# Designing a helical minibinder for a pentapeptide repeat protein

The surface this binder covers runs from a short helix at the target's N-terminus across a row of loops, where charged side chains alternate with small hydrophobic patches. The target is a pentapeptide repeat-containing protein from Nostocales, possibly a single domain of it, and the binder has 82 residues. None of these designs has been made or assayed, so all structures and binding effects are predictions.

Target sequence: MNVEEFFSRLNAGETNFTDIDLRGACLIRSGLRDINLSGSDLRNADLTDVDLARVNLMGANLSGAILLNANLEYAIFIGADLSGADLDGTNFENADLSNANLRNAIIGNLRDAILCNTILPNGRISNDGCGRG

Starting binder: PSEETKKKAREIIAELDKKVAKVDAAADAIESKMREKIAKNPEKKRNAIVVMPRARSSPAMKKLAGEKRELFKPRRKAMALL

Predicted structure:
Amino acid sequence: MNVEEFFSRLNAGETNFTDIDLRGACLIRSGLRDINLSGSDLRNADLTDVDLARVNLMGANLSGAILLNANLEYAIFIGADLSGADLDGTNFENADLSNANLRNAIIGNLRDAILCNTILPNGRISNDGCGRG
Amino acid sequence: PSEETKKKAREIIAELDKKVAKVDAAADAIESKMREKIAKNPEKKRNAIVVMPRARSSPAMKKLAGEKRELFKPRRKAMALL
Repeated sequence: MNVEEFFSRLNAGETNFTDIDLRGACLIRSGLRDINLSGSDLRNADLTDVDLARVNLMGANLSGAILLNANLEYAIFIGADLSGADLDGTNFENADLSNANLRNAIIGNLRDAILCNTILPNGRISNDGCGRG
Repeated sequence: PSEETKKKAREIIAELDKKVAKVDAAADAIESKMREKIAKNPEKKRNAIVVMPRARSSPAMKKLAGEKRELFKPRRKAMALL
């Protein structure tokens, strides 16, 4: 799916974008809150300043994506691949990162995110949020 | 780190945040000009769904996003000293 088609469907009121291909897409400063991107491929996408509050990214591939200063509060990243992503300045408040891979990601902080079986940037696994759920 | 080091770190962060604010203002201006063009042109209003994403993916907007990313690097280093 190209970026123009994506925004056309989004503007038509569609919220289900499961398993779509947005690799390398430029989505800078877009408002994408409350949509379902589960299983989608966002490798190397530019999501700088994006609003992804309450987005479903379960199992999505965000490896190498730029999420600088993004709003990801309450987002679902269960099982997502965020390896090598740039998450500096990102708001993760109440985001669920259970089983997510953050290896080599750039992160300012993970305060108030759910970390259960989560691979941290240094490769260690955190279980600090298990049972919060 | 010493209190003097922390004070210098806070000053660096404040200066970088001023530069980030200028980058954000420039990005806002690009979007505002495009919204103004859409409002003035009925054909562009019909095609607004592709016009705003094109402004956000313009070479100028991409350059501003890159500048912001470069400002965050020294900012992160300074934050680590607090």

At the start, binder helix 1 sets A27, D28 and E31 against target R29. Helix 2 lies beside the target's helix, reaching E4, F7, S8 and N11. Helix 3 crosses the loops, where its K68, R69 and R76 form salt bridges with target D49, D86 and D88, respectively. Each variant is made from, and compared with, the best design so far, called the incumbent.

## The D49 loop and binder helix 2

The predicted summary for K68->V: a large setback. In helix 3, binder K68 lies against target L68 and N69 and pairs its charged tip with D49. With valine, the binder has no reliable placement on the target. Valine is short, uncharged and a poor helix former, so lost reach, lost charge and a less stable helix could all contribute.

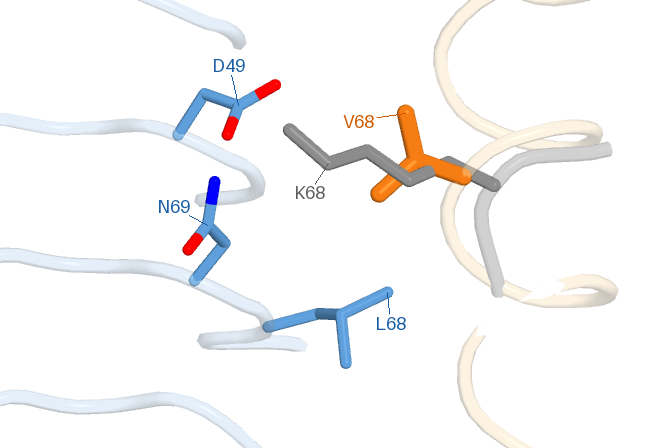
K68->V near target D49, L68 and N69, with the old side chain in gray, the new one in orange and target residues in blue. Only one of the repeated predictions is pictured each time, with dashes for its possible hydrogen bonds; a bond that most other predictions lack is treated as absent in the text.

Introducing K44->M is predicted to raise binding to the target. Neither lysine nor methionine makes a lasting target contact from this helix 2 position, and elsewhere binder I49 loses its contact with target S8. The contacts do not explain the gain. This variant becomes the incumbent, and M44 is carried forward.

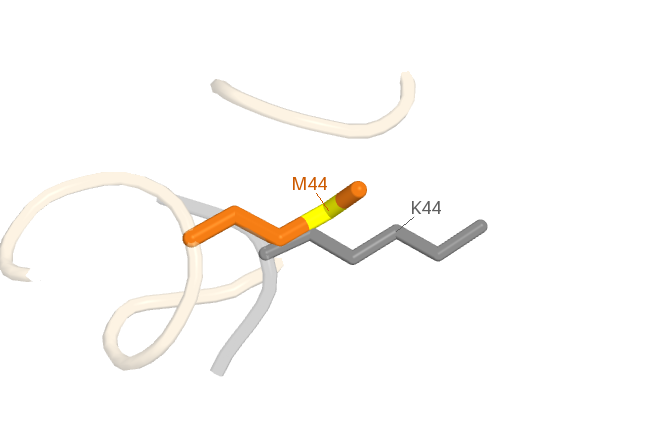
K44->M, with no target residue close enough to be drawn.

In silico, D24->Y should sharply lower affinity for the target. Binder D24, in helix 1, sits near the like charge of target D49, so replacing it might seem to relieve a repulsion. Yet the tyrosine variant cannot be placed with confidence. The ring may be too bulky here, or the aspartate may help attract the nearby target R29.

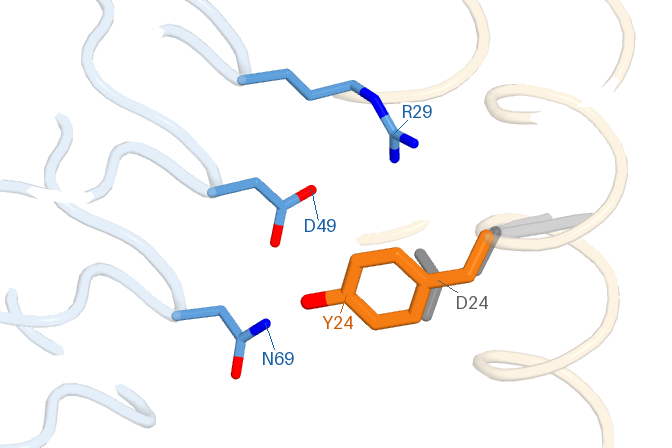
D24->Y laid onto the incumbent's pose, with target R29, D49 and N69.

For A48->K, the computed verdict is a large setback. Position 48 lies in binder helix 2, and neither the alanine nor the lysine holds a steady contact with the target. The contacts therefore offer no reason for the loss, and the incumbent keeps alanine.

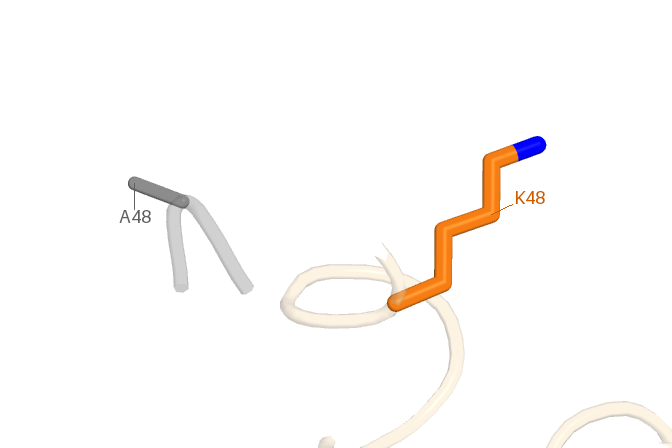
A48->K, with the old binder laid onto the new pose and no target residue near enough to draw.

Introducing R54->P is expected to lower binding. Binder R54 forms a salt bridge from helix 2 to target E4, whereas proline has no regular partner on the target. The missing charge may matter, but so may the backbone: proline lacks the amide hydrogen that a helix uses for its internal hydrogen bonds, and here it directly follows another proline, binder P53.

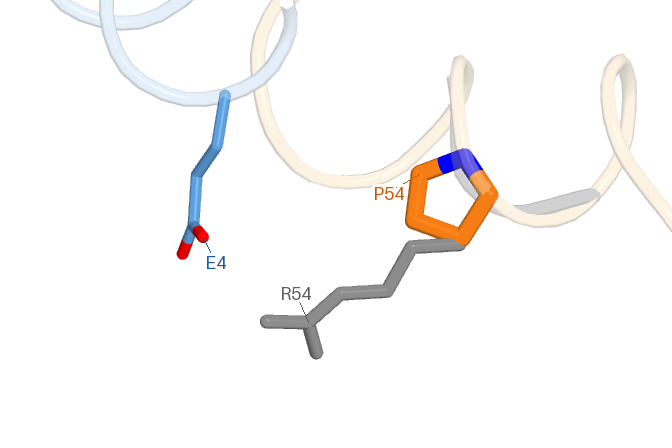
R54->P beside target E4.

## Salt bridges to target D86, R29, D49 and E4

In silico, R69->Y should greatly reduce affinity. Binder R69 stretches from helix 3 over target I66 and L68 to pair with D86. Arginine suits such a site because it has a hydrocarbon stem for the hydrophobic residues and a positive end for the acid. Tyrosine offers bulk without that charge, which may be why the variant finds no dependable binding position.

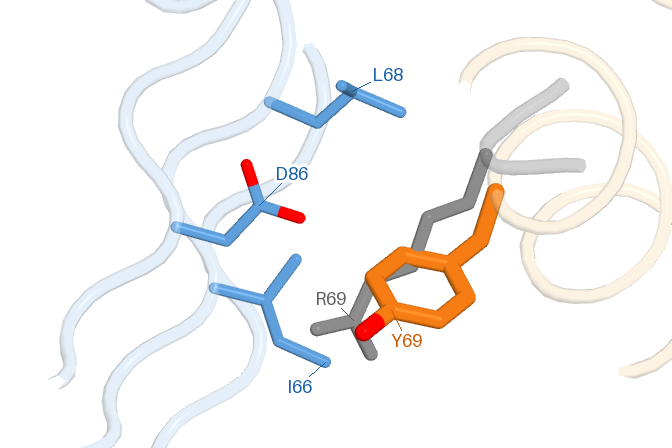
R69->Y with target I66, L68 and D86.

The modelled summary for E31->T: a severe setback. Binder E31 both rests against target R29 and forms a salt bridge with it. With threonine, the arrangement of the complex becomes uncertain. A short, neutral side chain probably cannot replace either the reach or the charge of glutamate.

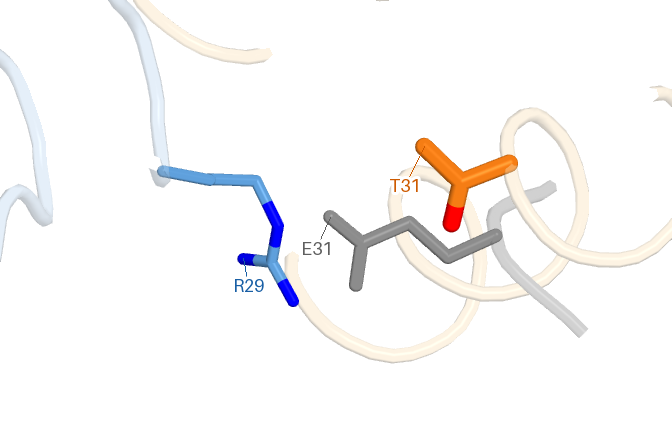
E31->T next to target R29.

Introducing K68->E is predicted to weaken binding greatly. The lysine's salt bridge to target D49 and its contacts with target L68 and N69 give way to a complex with no trustworthy pose. In the incumbent's geometry, the edit would set one carboxylate against another, making repulsion a likely cause.

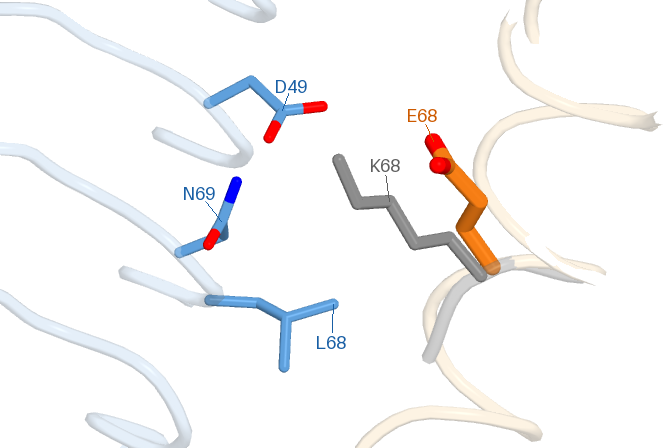
K68->E laid onto the incumbent's pose, with target D49, L68 and N69.

In silico, D28->Q should lower affinity by a wide margin. Binder D28 forms a salt bridge with target R29, while glutamine only grazes that residue. An amide can accept hydrogen bonds but cannot balance a positive charge. Together with the threonine variant at binder position 31, this suggests that R29 needs both of its acidic partners.

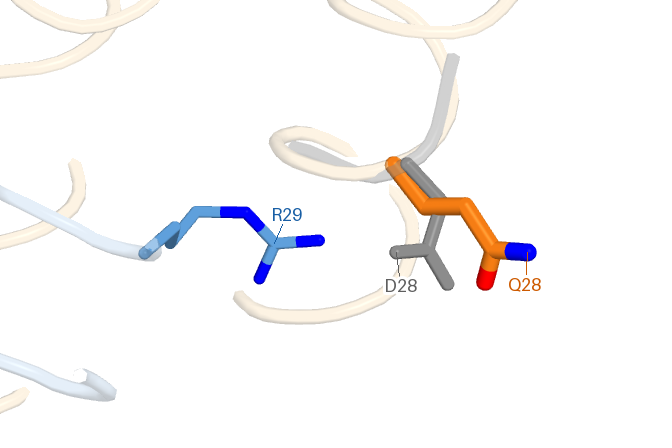
D28->Q next to target R29.

For R54->K, the predicted result is an improvement. The edit preserves the positive charge, but in this variant the lysine does not hold the arginine's salt bridge to target E4, or any other steady contact. Elsewhere, binder I49 gains a contact with target L10, so helix 2 may sit a little better. Since lysine and proline both give up the bridge, that loss alone is unlikely to explain the proline result. The new incumbent carries M44 and K54.

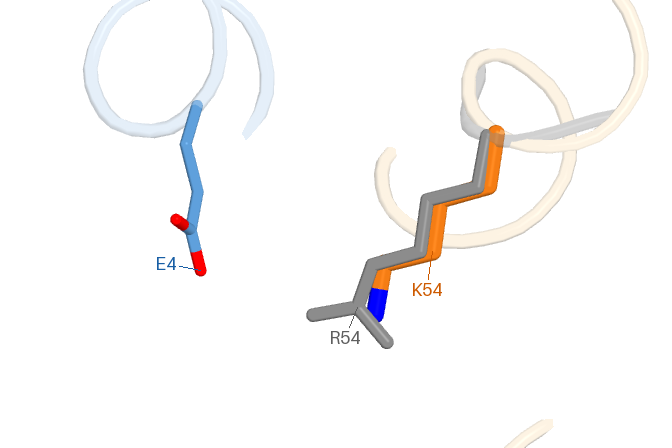
R54->K beside target E4.

## The loop surface around target I28, T48 and L68

Introducing A65->K is expected to cut binding sharply. Binder A65 presses its methyl group against target T48 from helix 3. With lysine there, no well-defined complex emerges. The helix probably passes too close to the target to leave room for a long side chain.

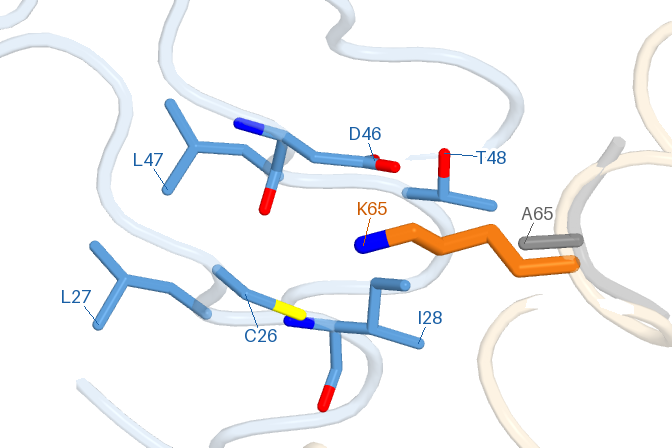
A65->K laid onto the incumbent's pose, among target residues including C26, I28, D46 and T48.

In silico, R69->Q should lower affinity substantially. In place of the arginine's contacts with target I66, L68 and D86, there is again no reliable pose. Glutamine is flexible and polar, but shorter and neutral. With both an aromatic ring and an amide faring poorly, the site appears to call for length combined with positive charge.

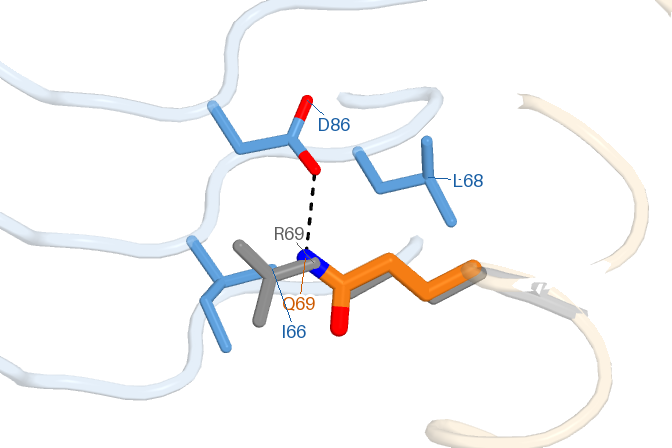
R69->Q with target I66, L68 and D86.

The computed summary for A27->Y: a large setback. Binder A27 touches target R29, and tyrosine keeps that contact while adding target I28. Binder V50 also gains a contact with target E4. However, binder E31 and R56 no longer pack against R29, and binder I49 leaves target L10. The ring seems to win its extra contact by disturbing the fit of other residues.

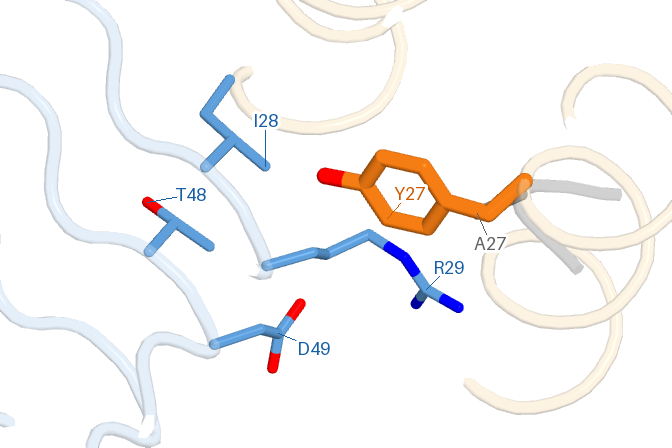
A27->Y with target I28, R29, T48 and D49.

Introducing A65->N is predicted to reduce binding heavily. The alanine sits against target T48, while the asparagine variant has no settled position on the target. Asparagine is neutral and smaller than lysine, so charge cannot be the shared problem. A tight space suited to a small, nonpolar residue would account for both results.

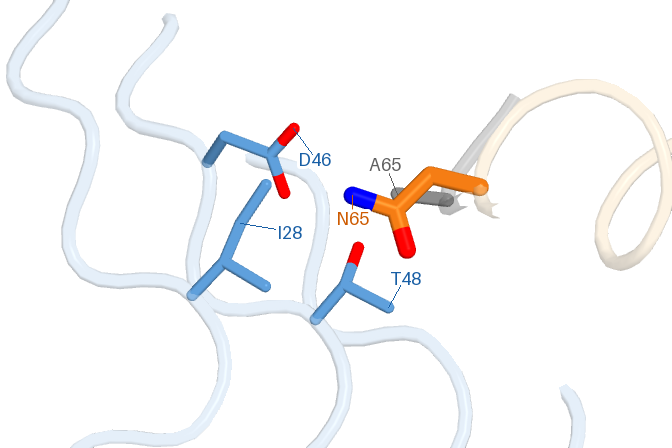
A65->N with target I28, D46 and T48.

## The target's N-terminal helix

In silico, P53->W should raise affinity greatly. From helix 2, binder P53 touches only target F7. Tryptophan spreads over target V3, E4 and F7 and makes a hydrogen bond to the backbone of target C26. Binder R46, A48 and I49 also gain backbone hydrogen bonds to target N11.

The indole plausibly suits this site because it combines a broad nonpolar face with a hydrogen bond donor. Removing proline may also let helix 2 settle differently, though this variant cannot separate the two effects. W53 joins M44 and K54 in the incumbent.

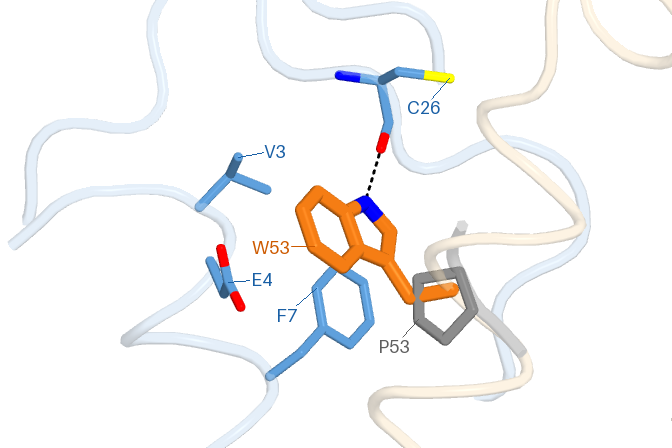
P53->W with target V3, E4, F7 and C26.

For A48->N, the prediction is a neutral change. Binder residue 48 now makes a backbone hydrogen bond to target N11, and asparagine retains it. That is reasonable for a contact that does not use the binder's side chain. The incumbent stays as it is, with alanine.

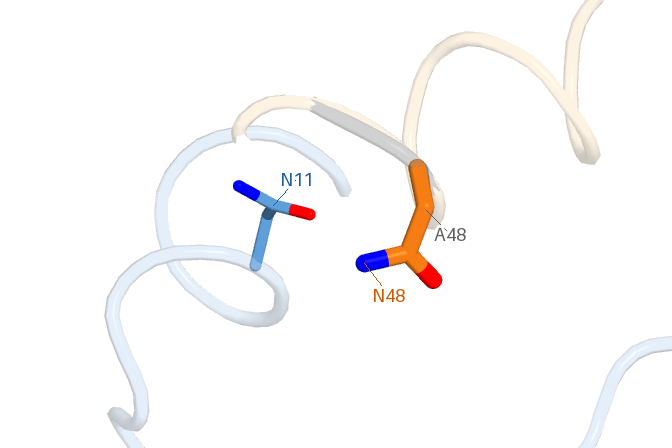
A48->N beside target N11.

Introducing A48->K into this incumbent is expected to leave binding about the same. Lysine also keeps the backbone hydrogen bond to target N11, and the edit is not carried forward. The same edit is very costly in the design that lacks W53 and K54. Perhaps a better anchored helix 2 now tolerates it; in any case, an edit's effect can depend on the design that receives it.

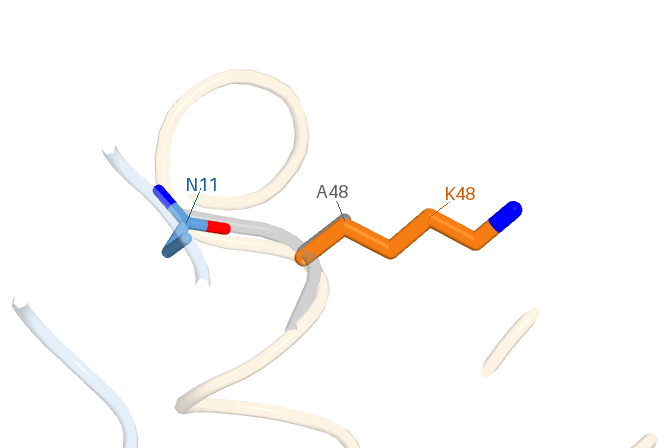
A48->K beside target N11.

## The charged sites at target D49 and R29

In silico, K68->F should lower affinity. Phenylalanine keeps the contacts with target L68 and N69 and adds T48, but gives up the salt bridge to D49. Around it, binder D24 pairs with target R29, binder R69 hydrogen bonds to target T48, and binder A65 loses its contact with that threonine. The loss is milder than those for valine and glutamate, although they are edits to earlier incumbents. The ring may replace some of the lysine's packing without making up for its charge.

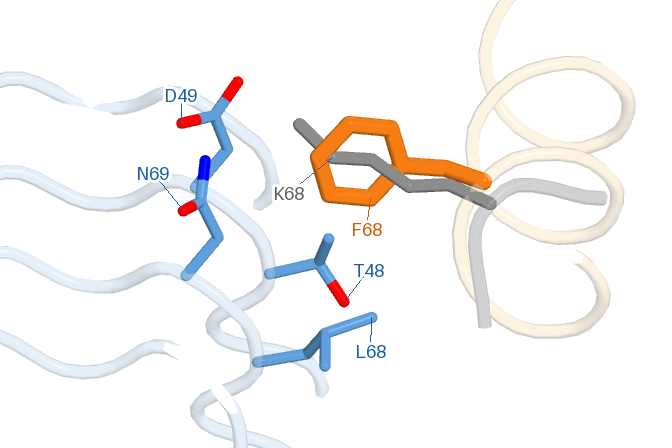
K68->F with target T48, D49, L68 and N69.

The predicted summary for E31->W: a large setback. Glutamate's packing and salt bridge with target R29 disappear, and tryptophan finds no stable contact in their place. Binder M61 also loses touch with R29. Since both a small and a large neutral residue do badly here, the negative charge is probably what matters.

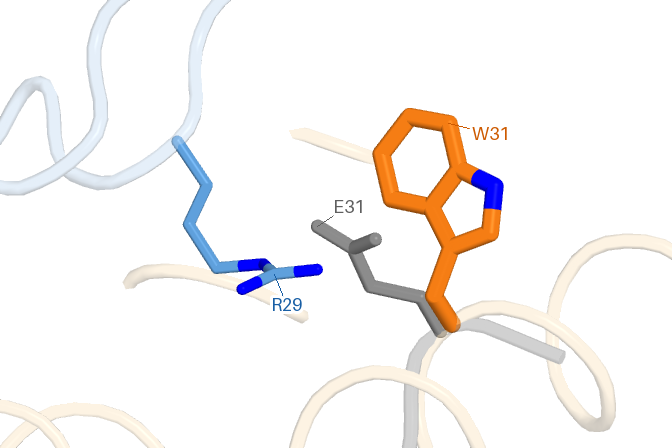
E31->W next to target R29.

## The interface as a whole

The best design combines K44->M + R54->K + P53->W. It is predicted to bind far better than the starting design, and its interface is modelled with confidence. In this complex, binder K54 does form a salt bridge with target E4.

Final binder: PSEETKKKAREIIAELDKKVAKVDAAADAIESKMREKIAKNPEMKRNAIVVMWKARSSPAMKKLAGEKRELFKPRRKAMALL

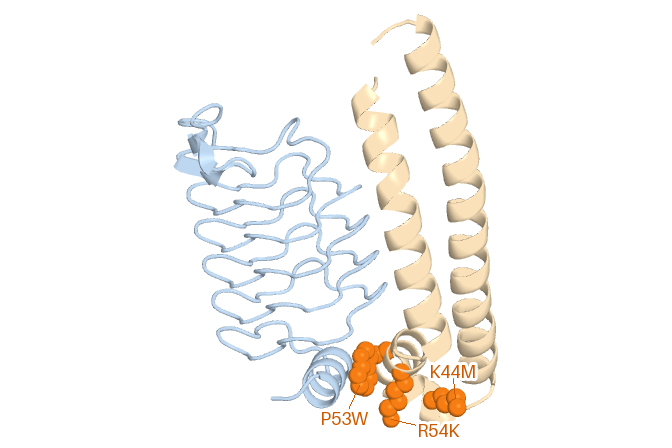
The whole final complex, with the target in pale blue, the binder in pale orange and the side chains that differ from the start as orange spheres.

Over the target's loops, the predictions favor matched charges: acids at binder positions 28 and 31 for target R29, and long, positive side chains at 68 and 69 that cross target L68 to reach D49 and D86. They also favor keeping alanine at binder positions 27 and 65, and aspartate over tyrosine at 24. Binder F72 and R76 extend the interface to target D88, but no variant tests them.

At the target's helix, the predictions favor tryptophan at binder position 53, covering target V3 and F7 while hydrogen bonding to the C26 backbone. They prefer lysine at binder position 54 and methionine at 44, for less clear reasons, and with all of these in place position 48 accepts alanine, asparagine or lysine. The edits they argue against are those that neutralize or reverse the loop salt bridges, add bulk at 27 or 65, or put proline at 54.